# Mutating a nanobody against a Mesorhizobium DUF6894 protein

The target is a DUF6894 domain-containing protein from an unclassified Mesorhizobium.

Target sequence: MPRYFFDFHNDGEESTDDEGSEWESQQDAIDEAVRALVEITRELLPGTQQKELALRVFDDARGPVATATIRFEVTT

Starting nanobody, numbered sequentially along the chain: QVQLVESGGGLVQAGGTLKLSCAASGSLSISLTMAWYRQAPGKQRELVASISISGGTNYADSVKGRFTISKDNAENTLYLRMNSLKPEDTAVYYCKANPIDDSGAPEYWGQGTQVTVSS

Co-folded model of the target and the binder:
Amino acid sequence: MPRYFFDFHNDGEESTDDEGSEWESQQDAIDEAVRALVEITRELLPGTQQKELALRVFDDARGPVATATIRFEVTT
Amino acid sequence: QVQLVESGGGLVQAGGTLKLSCAASGSLSISLTMAWYRQAPGKQRELVASISISGGTNYADSVKGRFTISKDNAENTLYLRMNSLKPEDTAVYYCKANPIDDSGAPEYWGQGTQVTVSS
Repeated sequence: MPRYFFDFHNDGEESTDDEGSEWESQQDAIDEAVRALVEITRELLPGTQQKELALRVFDDARGPVATATIRFEVTT
Repeated sequence: QVQLVESGGGLVQAGGTLKLSCAASGSLSISLTMAWYRQAPGKQRELVASISISGGTNYADSVKGRFTISKDNAENTLYLRMNSLKPEDTAVYYCKANPIDDSGAPEYWGQGTQVTVSS
């Protein structure tokens, strides 16, 4: 199965995915990025006023595939 | 301060089964990934298996179909079930965690647990 990499972006802090994971298709990898990002938001958004979170998806050649992004803001 | 502690290693005959555990001490936040690595004498440390925050798994080709990675989020514990063990699986096995927040370190490693598979 093809391997994809998911780099995490948190308000300017970047975590590189050194392991990668195998997915049957590019669309399956994109869907995983969305599911993972949803789980991350549940952990990080409560208590924040503003946040930008993203997962950047790359193929095995480190070619860009997609970016899933959530921008969050509480205004009062 | 967070410490990862592996357990469950030991001596086993070829074809046998072991289950490794990795428990976090301290307040480790949810991890983006957790993984098992291993290092045999005279070799470089290699990825064995990983599991993502969403539950997606990845395995080295040499262990596919024989090893299973899992985690218990309630107990914050990572597991590796190893079936059909071969002498080539002999190594020190390390737990790795990559927390999703900036808790002072981008990654944490355990001290390792020895697995020895006799023929």

Every structure and binding effect described here comes from prediction rather than measurement.

## Round 1: I to L at position 53, S to L at position 54

Q: Would this CDR2 variant be preferred over the starting nanobody for engaging the target?

A: Yes, it is predicted to bind better and becomes the incumbent. The binder's S54 hydrogen-bonds to target E32 and rests against R35 and A36. L54 gives up the bond but lies against all three, plausibly because a larger nonpolar side chain covers this helix better. L53 keeps the old isoleucine's contacts with target A36 and I40, though not E39. Nearby hydrogen bonds also shift, so neither leucine can take sole credit.

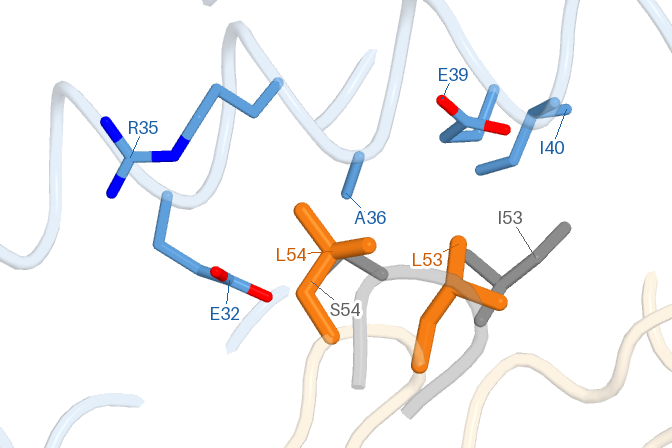
Binder mutations I to L at 53 and S to L at 54 beside target E32, R35, A36, E39 and I40, with old side chains gray, new ones orange and target residues blue. Each close-up shows one of several predicted models, with close polar atoms joined by dashes; a bond that most other predictions lack is treated as absent in the text.

## Round 2: S to L at position 29, D to E at position 102

Q: Is this pair, in CDR1 and CDR3, a gain or a loss for binding?

A: Seemingly a large loss, as the model cannot place the variant reliably. In the incumbent, S29 touches target E43 and the backbone of D102 hydrogen-bonds to target N10. Both replacements are bulkier, but those contacts do not explain so steep a fall.

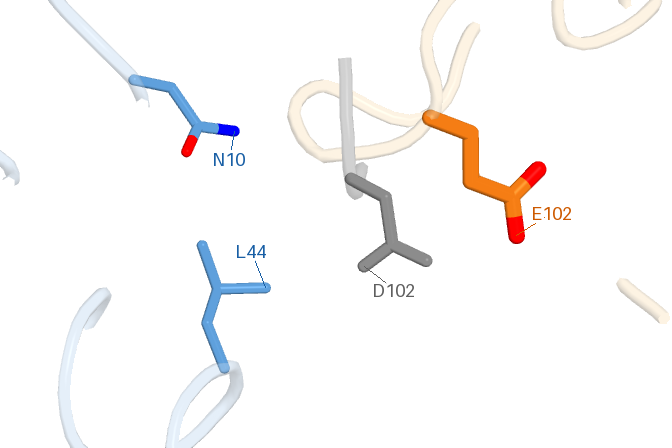
D to E at binder position 102, with target N10 and L44.

## Round 3: S to D at position 50, G to A at position 56

Q: Is binding lost with these CDR2 mutations?

A: Yes, predicted binding declines sharply, and no dependable complex emerges. The binder's S50 sits against target E19 and hydrogen-bonds to the backbone of G20, so aspartate would put negative charge beside a glutamate. Binder G56 only grazes target S21 and W23, but glycine may allow a loop shape that alanine resists.

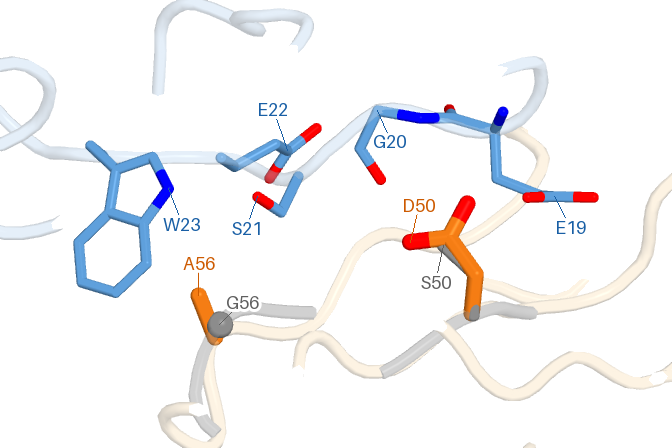
S to D at 50 and G to A at 56, laid onto the earlier design's pose near target E19 through W23.

## Round 4: L to V at position 54, G to P at position 56

Q: Would this CDR2 variant be preferred over the incumbent?

A: No, the incumbent is predicted to bind far better. V54 keeps target A36 but trades E32 and R35 for F6 and L55, while P56 meets target W23. The binder's S50 and T57 lose their hydrogen bonds to the backbone of target G20 and E22. Rigid proline may reshape the loop at a cost that the new contacts cannot repay.

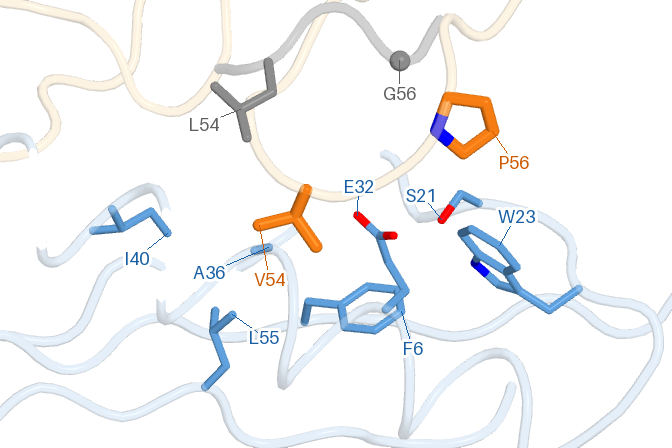
L to V at 54 and G to P at 56 near target F6, W23, E32, A36 and L55, with the old binder laid onto the new pose.

## Round 5: L to F at position 54, T to N at position 57

Q: Do these CDR2 mutations amount to a gain or a loss?

A: A loss, by the prediction. F54 keeps leucine's partners, reaches target E39 and adds a backbone hydrogen bond to E32. N57 preserves the backbone pairing with target E22. Farther away, binder K96 loses its salt bridge to target D18, which may outweigh the ring's extra coverage.

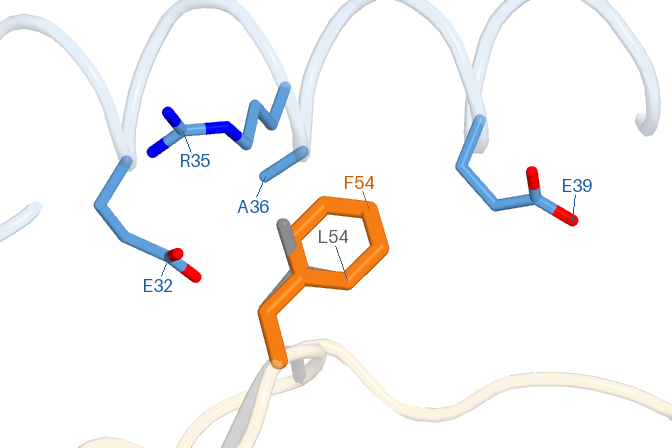
L to F at binder position 54, with target E32, R35, A36 and E39.

## Round 6: D to A at position 102, G to V at position 104

Q: Is binding lost with these CDR3 mutations?

A: No, it is predicted to be preserved, and the incumbent stays. The backbone hydrogen bond from binder D102 to target N10 disappears, and A102 merely brushes E13 and S15. Binder G104 skims target F8, N10 and S15, whereas V104 finds no lasting partner. This stretch seems to contribute little.

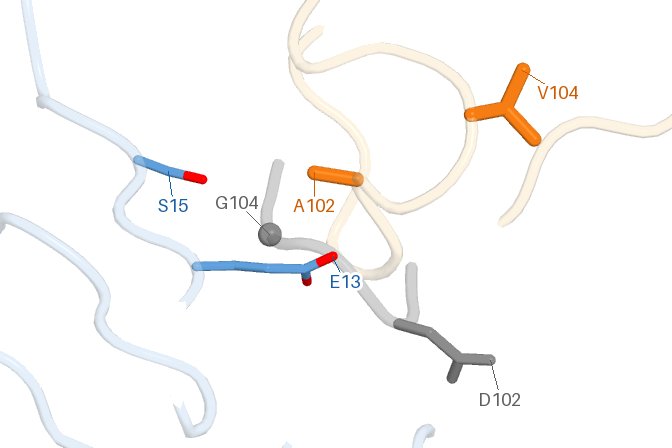
D to A at 102 and G to V at 104 near target E13 and S15, with the old binder laid onto the new pose.

## Round 7: T to R at position 57, N to L at position 58

Q: Would this CDR2 variant engage the target better than the incumbent?

A: No, neither is predicted to bind better, so nothing carries forward. R57 keeps the backbone pairing with target E22, which needs no particular side chain. Binder position 58 exchanges a hydrogen bond to the backbone of target E19 for nonpolar contact with R3, G20 and E22, apparently an even trade.

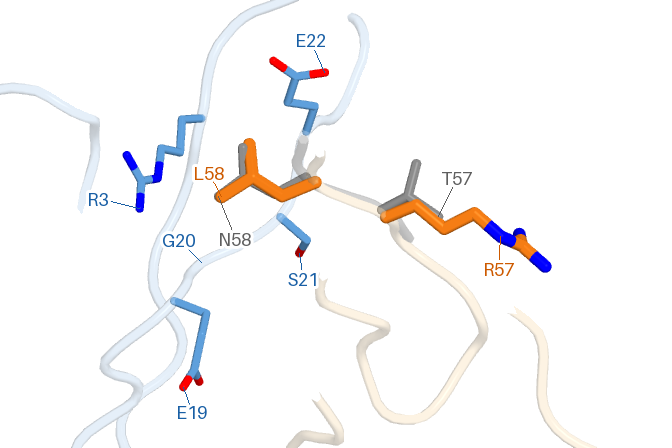
T to R at 57 and N to L at 58, with target R3 and E19 through E22.

## Round 8: G to D at position 56, N to R at position 58

Q: Are these charged CDR2 residues a gain or a loss?

A: Seemingly a heavy loss, with no trustworthy binding arrangement predicted. Replacing binder N58, which bonds to the backbone of target E19, could bring positive charge close to target R3. D56 adds negative charge near an acidic surface and removes the glycine beside target S21 and W23. Either could be responsible.

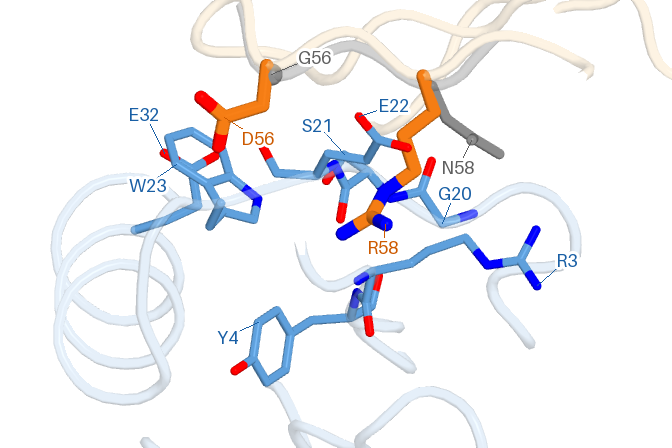
G to D at 56 and N to R at 58, laid onto the earlier design's pose near target R3, S21, E22 and W23.

## Round 9: L to D at position 53, L to F at position 54, T to I at position 57, A to T at position 105

Q: Is binding lost when these CDR2 and CDR3 mutations come together?

A: Yes, predicted binding drops steeply, and the variant's placement is uncertain. Aspartate is the likeliest suspect, since it puts a charge where binder L53 covers nonpolar target A36 and I40. However, F54 has already appeared in a losing variant, and binder T57 and A105 both make backbone hydrogen bonds, to target E22 and S15 respectively.

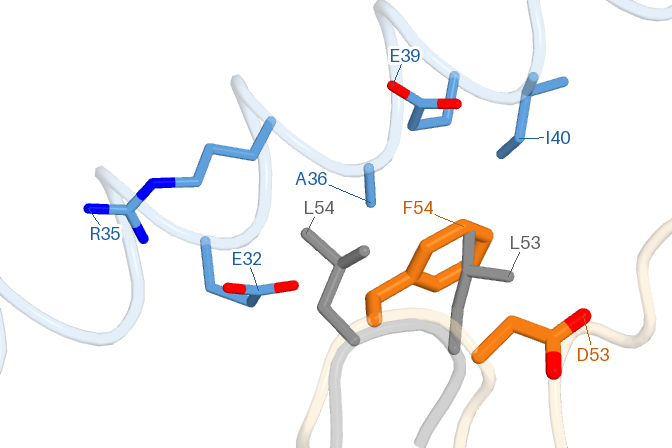
L to D at 53 and L to F at 54, with target E32, R35, A36, E39 and I40.

## Round 10: N to Y at position 58, A to P at position 105

Q: Would this CDR2 and CDR3 variant be preferred over the incumbent?

A: Yes, it is expected to bind better, and both mutations carry forward. Where N58 bonds to the backbone of target E19, Y58 lies against target R3 and E22 and hydrogen-bonds to R3. Tyrosine offers both a broad surface and a polar tip, which may suit these long, charged side chains. P105 loses alanine's backbone bond to target S15, so any benefit from it would be indirect, perhaps a stiffer loop.

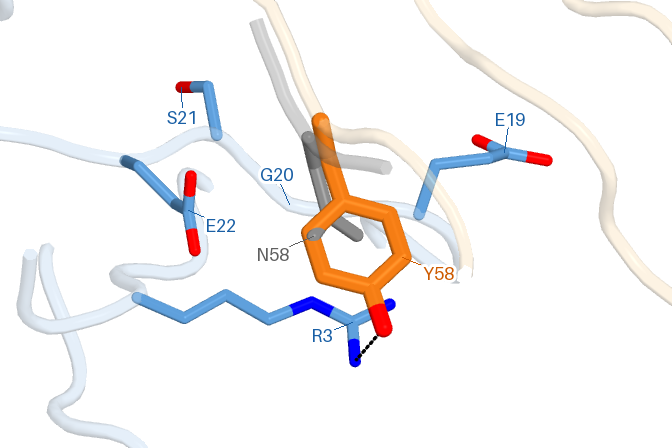
N to Y at binder position 58, with target R3 and E19 through E22.

## Round 11: L to A at position 32, L to I at position 53

Q: Is this CDR1 and CDR2 pair a gain or a loss?

A: The prediction points to a large loss. Binder L32 nestles against target F8 and I40, while A32 makes no consistent contact. I53 keeps target I40 but loses E39. The starting design also has I53, so the likelier cause is the nonpolar patch that alanine leaves uncovered.

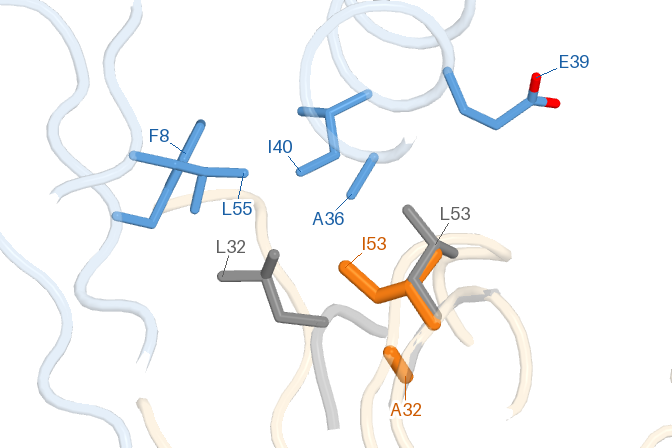
L to A at 32 and L to I at 53, with target F8, A36, E39, I40 and L55.

## Round 12: A to H at position 35, T to N at position 57

Q: Is binding lost with these CDR1 and CDR2 mutations?

A: Yes, it is predicted to fall a long way, with no convincing docked structure. Binder A35 sits against target E19, which binder Y37, L47 and K96 also surround, so histidine may crowd that pocket. N57 keeps its backbone pairing with target E22 in round 5, but that variant also loses, so it cannot be cleared.

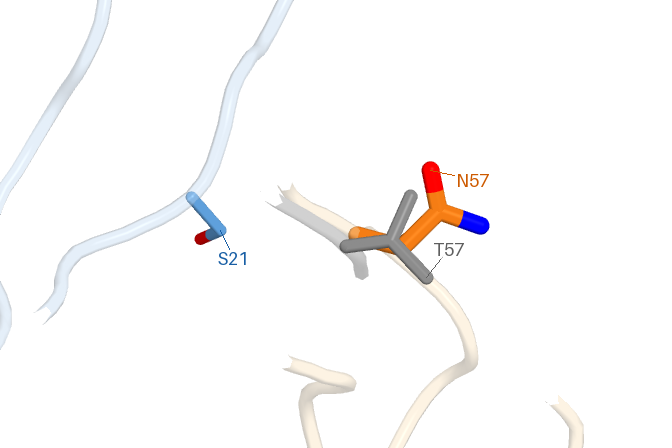
T to N at binder position 57, with target S21.

## Round 13: I to L at position 30, T to S at position 33

Q: Would this CDR1 variant be preferred over the incumbent?

A: No, the two are predicted to bind about equally, and the incumbent remains. L30 touches target E43 just as I30 does. Binder T33 only skirts target D17 and E19, while S33 hydrogen-bonds to E19. That glutamate already has polar partners, which may be why another adds little.

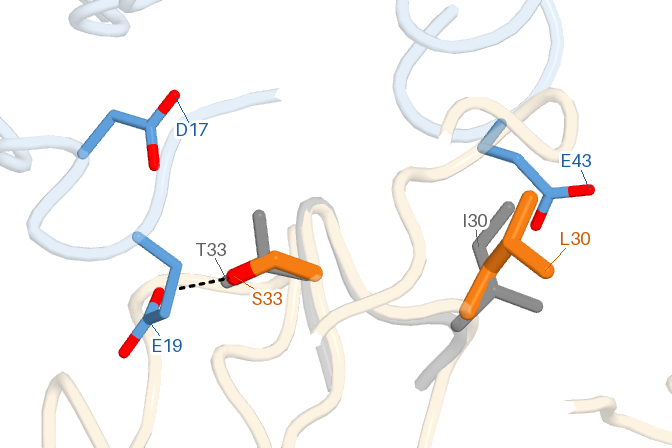
I to L at 30 and T to S at 33, with target D17, E19 and E43.

## Round 14: S to I at position 31, S to T at position 52, N to Q at position 98, E to K at position 107

Q: Is this set, spread across all the CDRs, a gain or a loss?

A: Seemingly a gain, and the whole set joins the incumbent. Binder E107 holds a negative charge near target D18, whereas K107 forms a salt bridge with it and hydrogen-bonds to the backbone of T16. Binder N98 hardly reaches target E19, but the longer Q98 bonds to S15 and the T16 backbone. Position 31 stays out of contact, and position 52 shifts from grazing target E32 to grazing S21. The CDR3 pair probably drives the predicted gain, though neither is tested alone.

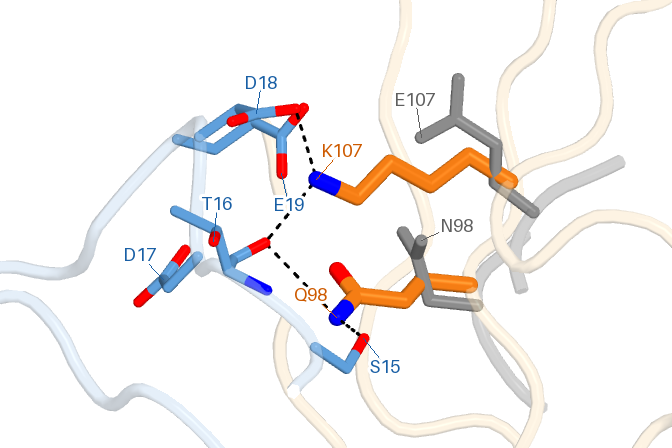
N to Q at 98 and E to K at 107, with target S15 through E19.

## Round 15: I to Q at position 30, S to G at position 50, L to I at position 54, G to R at position 56

Q: Is binding lost with these CDR1 and CDR2 mutations?

A: Yes, the predicted decline is severe, and the model settles on no reliable complex. The mutations alter binder I30 and L54, which rest on the target's helical surface, and remove the S50 hydroxyl beside target E19 and G20. Blame cannot be divided, but every variant that replaces binder G56 has fared much worse.

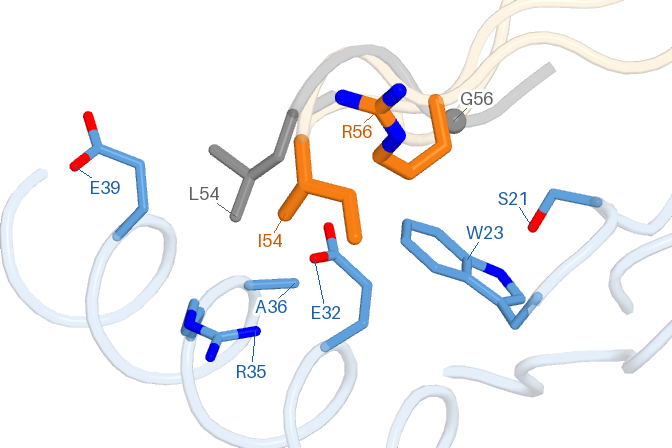
L to I at 54 and G to R at 56, laid onto the earlier design's pose near target S21, W23, E32, R35, A36 and E39.

## Round 16: S to R at position 29, I to V at position 100

Q: Would this CDR1 and CDR3 variant engage the target better?

A: No, predicted binding is about level, so the incumbent holds. Binder S29 has no regular partner here, while R29 hydrogen-bonds to the backbone of target E43. The shorter V100 keeps target F8 and L44 but loses I40, which binder I30 picks up. These small changes may cancel.

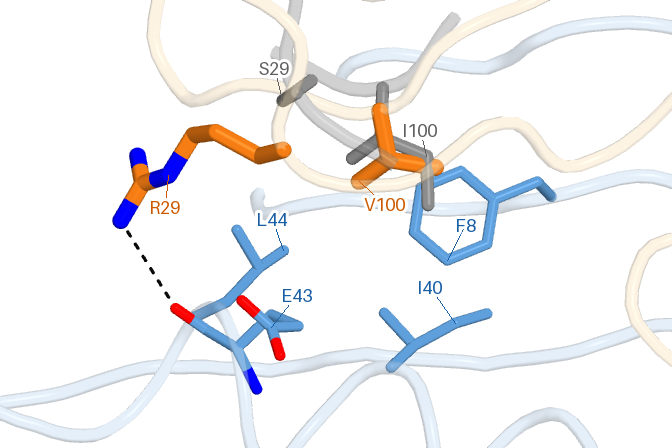
S to R at 29 and I to V at 100, with target F8, I40, E43 and L44.

## Round 17: S to N at position 50, Y to W at position 58, D to Q at position 101, K to S at position 107

Q: Are these CDR2 and CDR3 mutations a gain or a loss?

A: Seemingly neither; the prediction is a wash, and none is kept. N50 retains serine's contacts with target E19 and G20. W58 still covers target R3 and E22, without tyrosine's hydrogen bond. S107 gives up lysine's links to target T16 and D18. Possibly in compensation, Q101 lies along target E13, E14 and S15 and bonds to S15 through its backbone, where D101 has no stable contact.

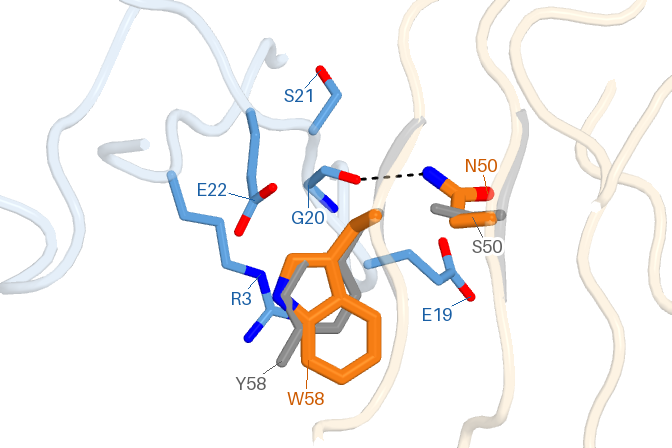
S to N at 50 and Y to W at 58, with target R3 and E19 through E22.

## The final design

The best design is the round 14 variant, which also carries the mutations from rounds 1 and 10. It is predicted to bind far better than the start, and its interface is modelled with confidence.

Final sequence: QVQLVESGGGLVQAGGTLKLSCAASGSLSIILTMAWYRQAPGKQRELVASITLLGGTYYADSVKGRFTISKDNAENTLYLRMNSLKPEDTAVYYCKAQPIDDSGPPKYWGQGTQVTVSS

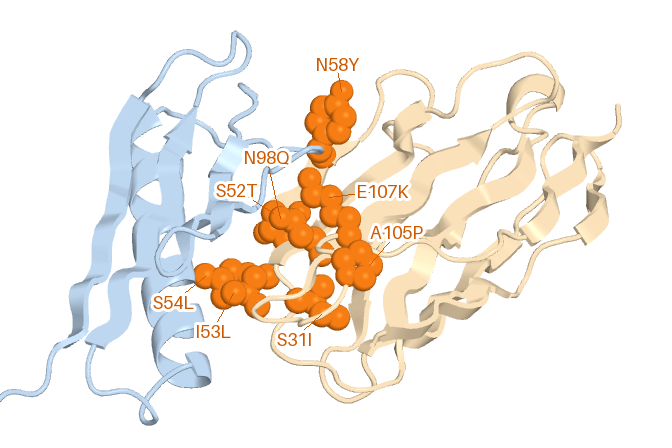
The whole final complex, with the target pale blue, the binder pale orange and side chains that differ from the start as orange spheres.

## What this target wants from a binder

The predictions favor nonpolar side chains over the target's helical surface and neighboring F8. Binder L32 and I100 cover target F8 and I40, with I100 also reaching L44, while I30, L53 and L54 lie along the stretch from E32 to E43. Variants with leucine at 30 or valine at 100 hold level.

On the target's acidic loop, the predictions favor positive charges and hydrogen-bond donors. Binder K96, K107 and K64 pair with target D18, E19 and E22, and Q98 bonds to S15 and T16. Binder A35, Y37, L47 and a small polar residue at 50 enclose target E19. The backbone at 57 pairs with target E22, and an aromatic residue at 58 covers R3 and E22.

The predictions disfavor replacing binder G56 or L54, shrinking L32, enlarging A35 and placing aspartate at 50 or 53. Each of those changes comes with other mutations, so these warnings remain inferences.